# Substitutions in a minibinder against a thioredoxin-like protein

Target, a eukaryotic thioredoxin-like protein: MSYVLQHLHNGWQVDQAILVEEDKAVVIRFGHDWDPQCMKMDEILYGIADKVKNFAVFYVVDISEVPDFNKMYELYDPCTVMFFYRNKHIMIDLGTGNNNKINWALEDKQEMIDIVETVYRGARKGRGLVISPKDYSTKYRY

Starting binder, 81 residues: GLTEEEKELKEEIEKQYQLYKKWYKEGLKEGNHLAIFLFVKFDRVYKEGNDEKAVIAFKYLKERIKNDKELRKIFEKAKKQ

Backbone model:
């Protein structure tokens, strides 16, 4: 078991991490190790990595070190998590109106496990868009 | 520049780095993976040499130790050594 999340240090490494994985979802956290939202999300990802290792692999990317994807994926939030499967970006409907990414820090490990499993199962069936098991609409938050 | 709070946190890092490293080592002995993860993350940021980022990461580390019973217990044990 690794005591750290694996870092990718340039655009080529990111491209390779997404490309070479034939059988698992690739989950990438874009942001900064020092950012509090990223630190919260990274605790979740670290805490579940072993539990989901049969169907997912996790990486972290510093968006200043690797700016290659910032415009394309609109990586302007402090913390962004995106999903890929067999070299395809997998969208997820979270109820937020942004299907491309998770751009906040989740606080519950089981919620992230469920999301990753849902992405994996849908992507394996050839889906480019999956439906989150939980609705995260901020529109109805009180 | 750093604010007064940030300057104080930077001084605390420099004075107490070895204490937090002892905390990490105690976490290793007890198999507390969260303590290991949090220290390694902070240490990576700290060694990059940017004071503002190091203070941000340290503030997070302190808050997590404060709010987690097991991390706090390990920290108190490290202080006794």
């Amino acid at each position: 078991m690794s005591y750290v999340l694996q870092h990718l240090h340039n655009g080529w490494q990111v491209d390779q991490a997404i490309l070479v994985e034939e059988d698992k979802a690739v989950v990438i956290r874009f942001g900064h190790d020092w950012d509090p939202q990223c630190m919260k999300m990274d605790e979740i990802l670290y805490g579940i990595a072993d539990k989901v290792k049969n169907f997912a692999v996790f990486y972290v990317v510093d968006i200043s070190e690797v700016p290659d994807f910032n415009k394309m994926y609109e990586l302007y939030d402090p913390c962004t998590v995106m999903f890929f499967y067999r070299n395809k970006h997998i969208m997820i409907d979270l109820g937020t109106g942004n299907n491309n990414k998770i751009n906040w820090a989740l606080e519950d490990k089981q919620e992230m496990i469920d999301i990753v499993e849902t992405v994996y199962r849908g992507a394996r069936k050839g889906r480019g868009l999956v439906i989150s098991p939980k609705d995260y609409s901020t529109k109805y938050r009180y | 520049g750093l604010t007064e709070e940030e300057k104080e946190l930077k001084e605390e890092i420099e004075k107490q780095y070895q204490l937090y490293k002892k905390w990490y080592k105690e976490g290793l002995k007890e198999g507390n993976h969260l303590a290991i993860f949090l220290f390694v993350k902070f240490d990576r940021v700290y060694k990059e040499g940017n004071d503002e980022k190091a203070v941000i990461a340290f503030k997070y580390l302190k808050e997590r130790i404060k709010n987690d019973k097991e991390l706090r217990k390990i920290f108190e044990k490290a202080k006794k050594q």

The site combined the target's loop residues M1, Y3, V4, H7, D33 and W34 with its helical residues P36, M39, K40, D42, E43 and Y46. The binder met it with helices 2 (interface positions 33 to 45) and 3 (53 to 64). All structures and outcomes here were computed, and none was measured in an assay.

## Round 1: I36→T

In the I36→T variant, predicted recognition of the target was about equal to that of the starting design, which remained the current lead. I36 on helix 2 had rested against the target's Y3, whereas the smaller, polar threonine found no steady partner. That contact seemed dispensable.

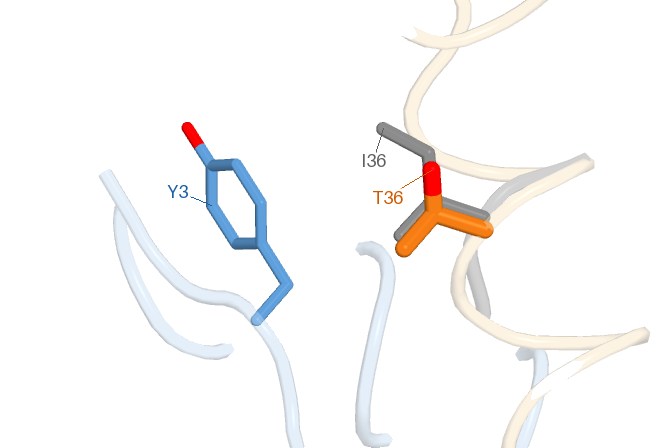
I36→T near target Y3, with the old side chain gray, the new one orange and target residues blue. Only one of the repeated predictions is pictured each time, with dashes for its possible hydrogen bonds; the text counts only contacts that most of the models share.

## Round 2: L38→N/V45→A/Y60→A

The binder bearing L38→N/V45→A/Y60→A was predicted to stick far worse than the current lead, and could not be placed reliably. L38 had touched the target's E43, V45 had covered D33 and W34, and Y60 had spanned P36, M39, K40 and E43, hydrogen-bonding to the last. Removing so much nonpolar surface was a plausible cause, though no single substitution could be blamed.

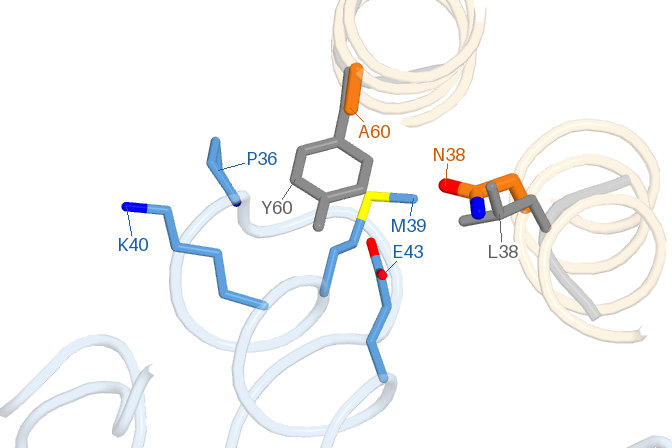
Y60→A and L38→N, laid onto the earlier pose, with target P36, M39, K40 and E43.

## Round 3: I56→L/R64→N

For I56→L/R64→N, both on helix 3, the computed consequence was a loss in complex formation. Leucine kept I56's contact with the target's W34 but missed P36. The short, neutral asparagine gave up R64's salt bridge to E43, and the binder's L38 and Y60 also stopped packing there.

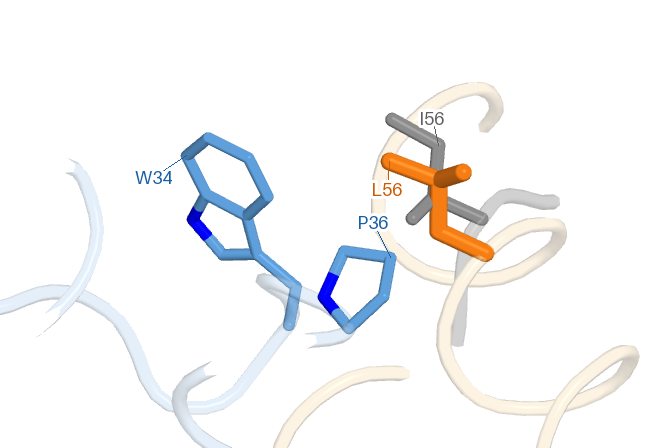
I56→L with target W34 and P36.

## Round 4: F37→L/I56→L

Incorporating F37→L/I56→L reduced predicted affinity. The F37 ring had lain across the target's L5, D42, E43 and Y46, while leucine reached only V4 and E43. L56 again missed P36, and the binder's K41 lost its salt bridge to D33. Both leucines seemed to fit less fully than the residues they replaced.

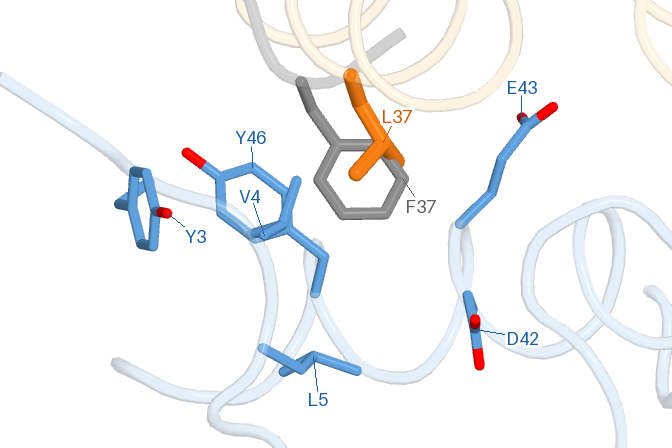
F37→L with target Y3, V4, L5, D42, E43 and Y46.

## Round 5: F37→L/V45→I/K53→Q

The F37→L/V45→I/K53→Q variant probably bound far less strongly, according to the model, which found no trustworthy arrangement for the pair. Besides removing the F37 ring, it altered two residues that had flanked the target's W34. There were no new contacts to show which mattered most.

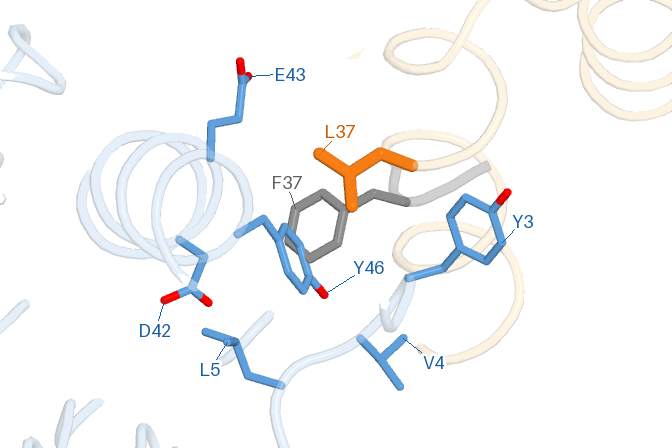
F37→L with target Y3, V4, L5, D42, E43 and Y46.

## Round 6: V45→A/K53→V

With V45→A/K53→V, modelled recognition was far poorer than in the current lead. V53 still lay against the target's W34, as lysine had, but A45 only grazed that ring and lost D33. This suggested that W34 needed closer cover, although the two effects were not separated.

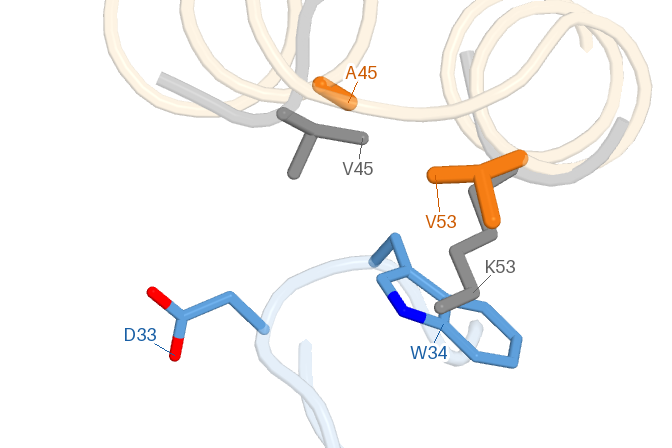
V45→A and K53→V with target D33 and W34.

## Round 7: H33→D/V40→P/K41→Q

The binder carrying H33→D/V40→P/K41→Q was expected to hold the target less well. Its position 33 lost most contact with the target's M1, Y3 and Y46, and P40 let go of V4. Q41 touched D33 but lacked lysine's salt bridges to D33 and D42. Proline cannot donate a backbone hydrogen bond, so it may also have disturbed helix 2.

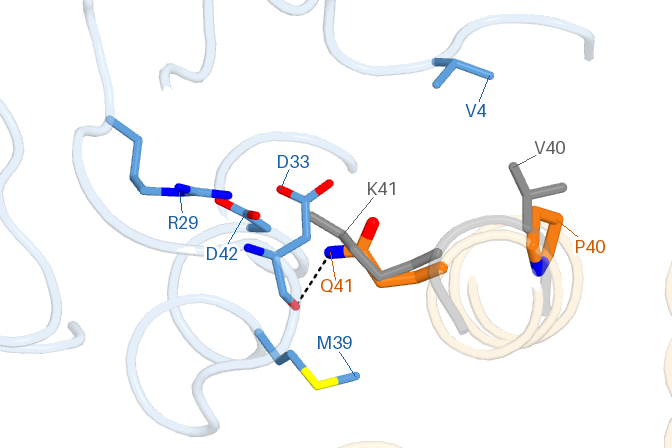
K41→Q and V40→P with target V4, R29, D33, M39 and D42.

## Round 8: L34→R/I56→V

L34→R/I56→V brought a predicted loss in binding. L34 had leaned on the target's E43, and arginine made no lasting contact despite its complementary charge. V56 retained both W34 and P36, though with one carbon fewer it may have packed more loosely.

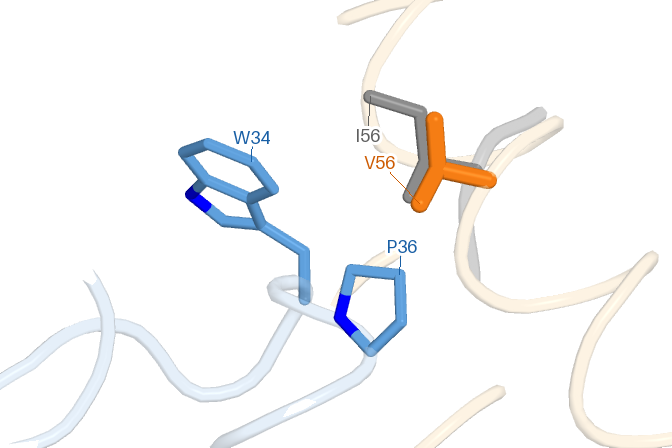
I56→V with target W34 and P36.

## Round 9: K53→D

Introducing K53→D sharply reduced computed affinity. Aspartate still touched the target's W34 and even added a hydrogen bond, while the binder's Y60 lost K40. Those contacts hardly explained so large a drop. A negative charge may have been unwelcome on a loop that already carried the target's D33.

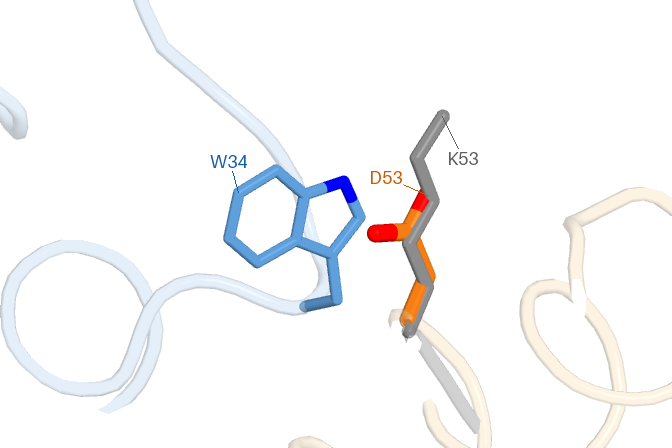
K53→D with target W34.

## Round 10: K53→H

The K53→H variant was predicted to bind more strongly and became the current lead. Histidine kept the packing against the target's W34 and added a hydrogen bond. Aspartate had done that too, so the advantage probably lay in offering the bond from a largely neutral aromatic ring.

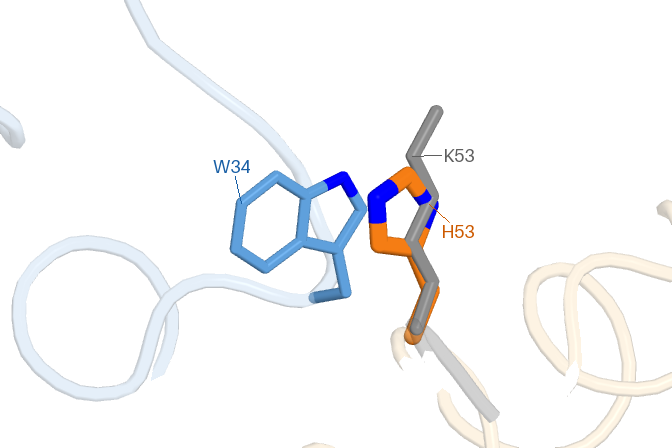
K53→H with target W34.

## Round 11: K41→L/R44→K/H53→K

In the K41→L/R44→K/H53→K variant, predicted recognition was far poorer, with no dependable complex. In the current lead, K41 had paired with the target's D33 and D42, and R44 had bridged to D33 while touching H7. Placing leucine among these acids, shortening residue 44 and undoing H53 could all have contributed.

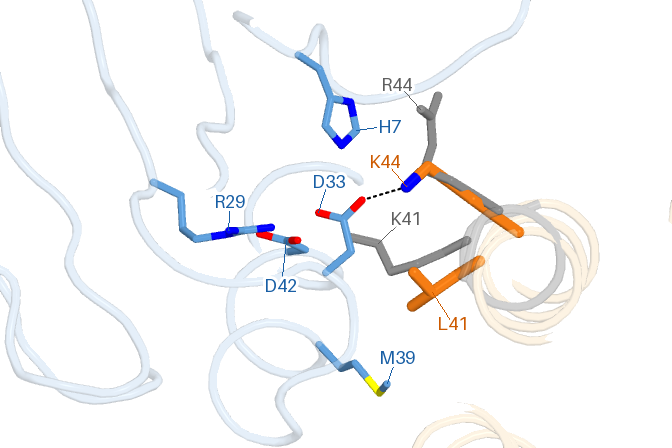
K41→L and R44→K with target H7, R29, D33, M39 and D42.

## Round 12: H33→V/A57→F

The binder bearing H33→V/A57→F stuck far worse in the prediction. Valine kept the target's Y3 and Y46 but lost M1 and a backbone hydrogen bond to Y46. F57 pressed on M39, which alanine had only brushed. The binder's F37 and L38 each lost a contact too, so the bulky ring may have wedged the surfaces apart.

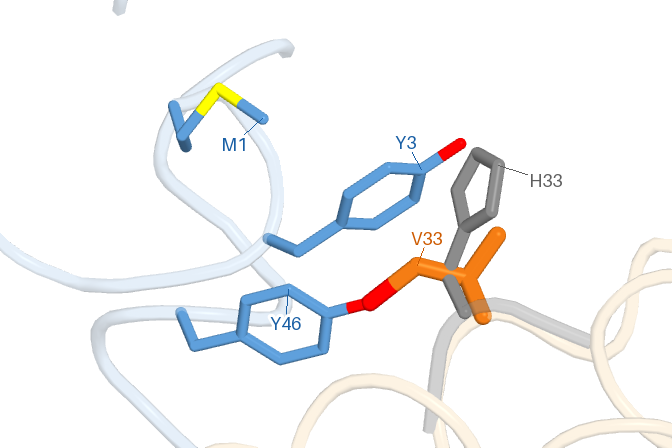
H33→V with target M1, Y3 and Y46.

## Round 13: I36→V/V40→F

For I36→V/V40→F, the modelled consequence was a gain, and this pair joined H53 in the current lead. V36 stayed on the target's Y3, and F40 added Y3 to valine's contact with V4. The binder's L28 also reached Y3, while H33 left Y46. Fuller nonpolar cover of the target's N-terminal loop was a likely reason.

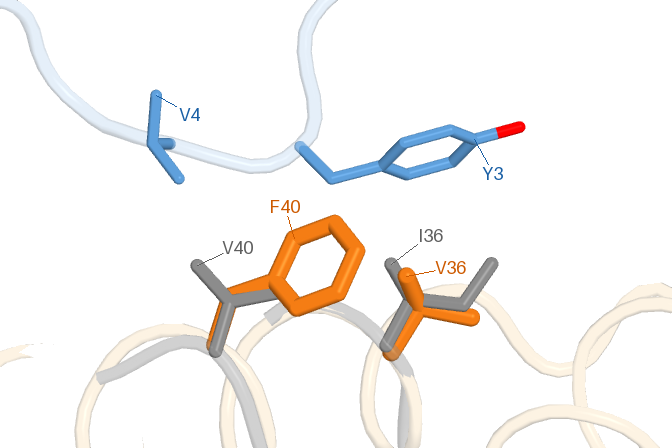
V40→F and I36→V with target Y3 and V4.

## Round 14: Y17→F/K41→Q/N67→S

Incorporating Y17→F/K41→Q/N67→S left predicted affinity about the same, and the current lead stood. Binder positions 17 and 67 had no steady target contact before or after. Q41 traded the salt bridges to the target's D33 and D42 for a hydrogen bond to the M39 backbone. It also removed a positive charge near the target's R29, which may have helped balance the exchange.

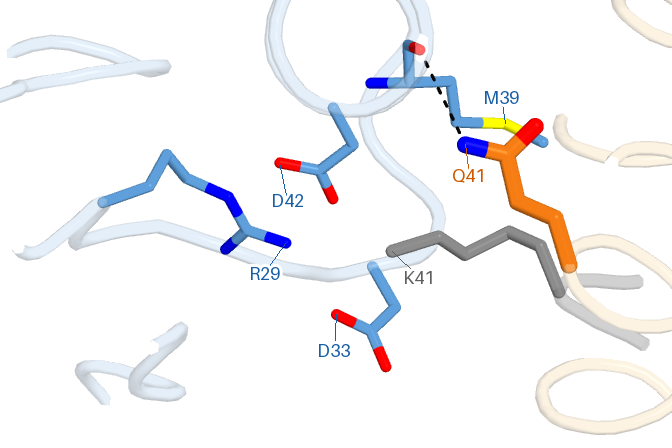
K41→Q with target R29, D33, M39 and D42.

## Round 15: V36→R/R64→D

The V36→R/R64→D variant was expected to bind far less strongly, and its placement was uncertain. A long, charged side chain replaced the valine beside the target's Y3, and an acid replaced the salt-bridge partner of E43. Repulsion from E43 was a reasonable suspect, but was not tested alone.

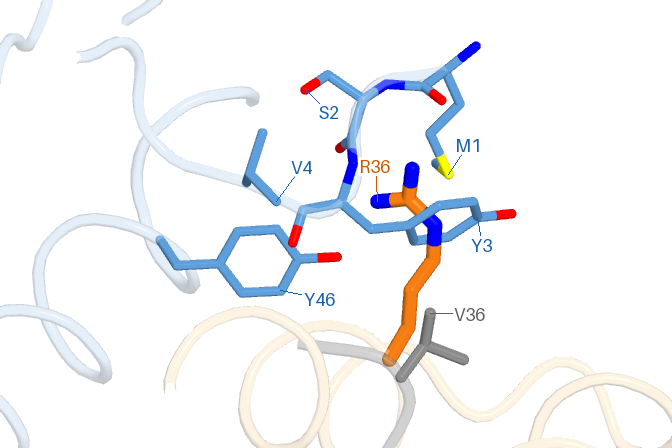
V36→R, laid onto the earlier pose, with target M1, S2, Y3, V4 and Y46.

## Round 16: L38→H

With L38→H, computed recognition was poorer than in the current lead. Histidine replaced leucine's packing on the target's E43 with a hydrogen bond, but the binder's Y60 lost its own bond to E43, and F37 and F40 each shed a contact. The new donor may simply have displaced a better placed one.

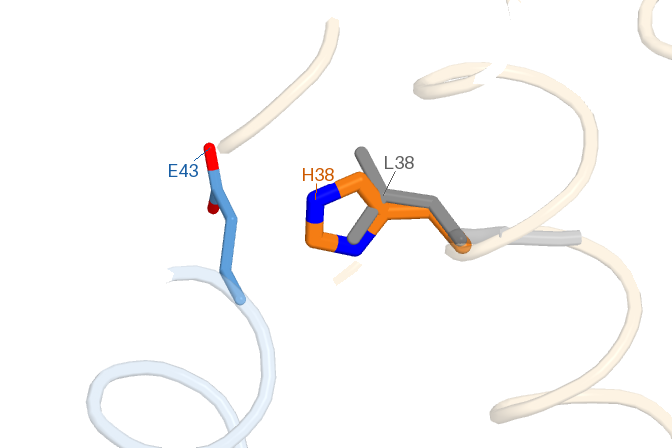
L38→H with target E43.

## Round 17: E6→Q/L34→T/K41→Q

The binder bearing E6→Q/L34→T/K41→Q was predicted to stick better and took over as the current lead. Q6 on helix 1 stayed off the target, T34 only skimmed E43, and Q41 again bonded to the M39 backbone. The binder's H33 gained a hydrogen bond to Y3, and F37 moved from L5 to Y3, while L28 and F40 lost packing. Since K41→Q had brought no gain in round 14, the credit belonged to the combination.

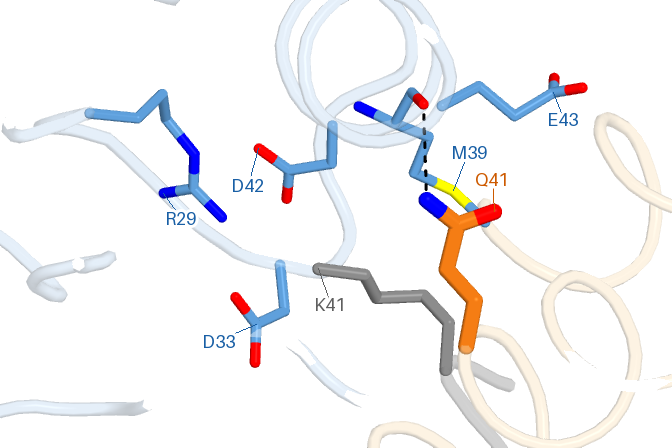
K41→Q with target R29, D33, M39, D42 and E43.

## Round 18: I13→L/H53→K

I13→L/H53→K made no clear difference to modelled complex formation and was not kept. Position 13 on helix 1 was away from the interface. Lysine still packed on the target's W34 but without the hydrogen bond, so histidine's earlier advantage apparently depended on the surrounding sequence.

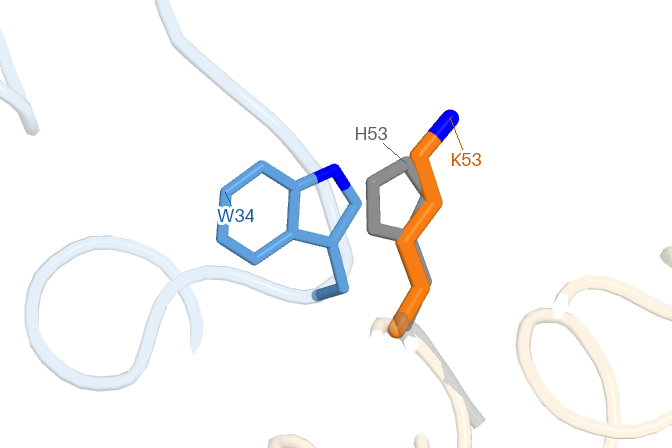
H53→K with target W34.

## Round 19: H33→D/F40→A/Q41→R

Incorporating H33→D/F40→A/Q41→R did not appreciably alter predicted affinity, so the current lead stayed. The binder's new aspartate gave up the target's M1 and Y3, and A40 lost what little contact F40 had retained. R41 restored salt bridges to the target's D33 and D42 and bonded to the D33 backbone. Despite the nearby positive R29, these gains may have offset the losses.

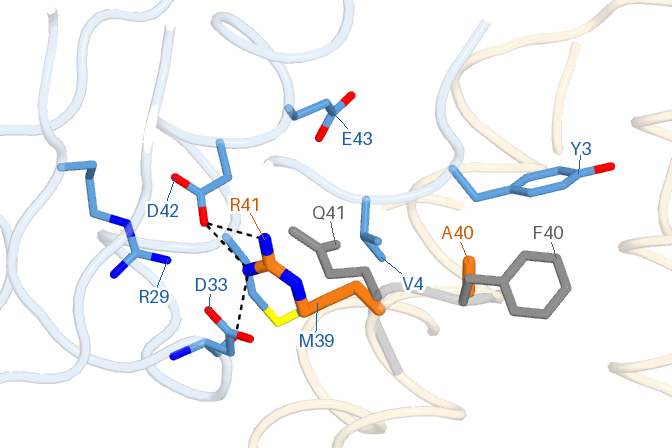
Q41→R and F40→A with target Y3, V4, R29, D33, M39, D42 and E43.

## The final design

The best design overall came from round 17 and carried E6→Q/L34→T/I36→V/V40→F/K41→Q/K53→H. It was predicted to bind far better than the start, with a confidently modelled interface.

Final sequence: GLTEEQKELKEEIEKQYQLYKKWYKEGLKEGNHTAVFLFFQFDRVYKEGNDEHAVIAFKYLKERIKNDKELRKIFEKAKKQ

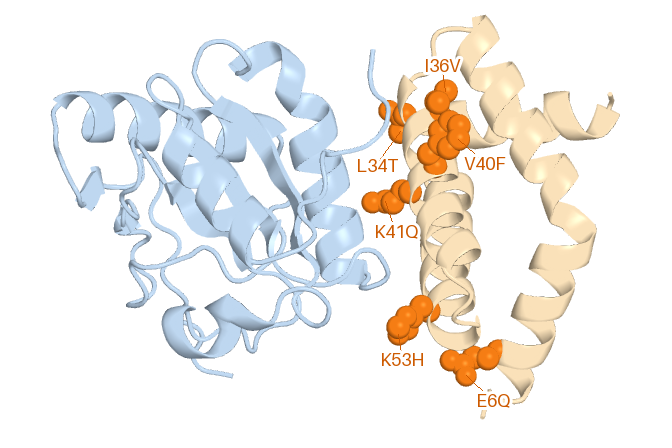
The final complex, with the target pale blue, the binder pale orange and side chains that differ from the start as orange spheres.

## What this target wants

The predictions favored close cover of the target's W34 by the binder's V45, I56 and either histidine or lysine at 53. Along the target's helix, they favored aromatic F37 and Y60, nonpolar L38, a small residue at 57, and R64 paired with E43. Much of this evidence came from combined substitutions, so individual requirements remained inferences.

Binder position 41 suited a long polar side chain, either glutamine bonding to the M39 backbone or lysine or arginine pairing with D33 and D42, with R44 also bridging to D33. Contacts from positions 33, 36 and 40 to the target's N-terminal loop were more negotiable.

The clearest things to avoid were aspartate at 53 and histidine at 38, each predicted to weaken binding on its own despite forming a new hydrogen bond. Variants with proline at 40, bulk at 57, an acid at 64 or smaller residues at 37, 45 and 60 were also disfavored.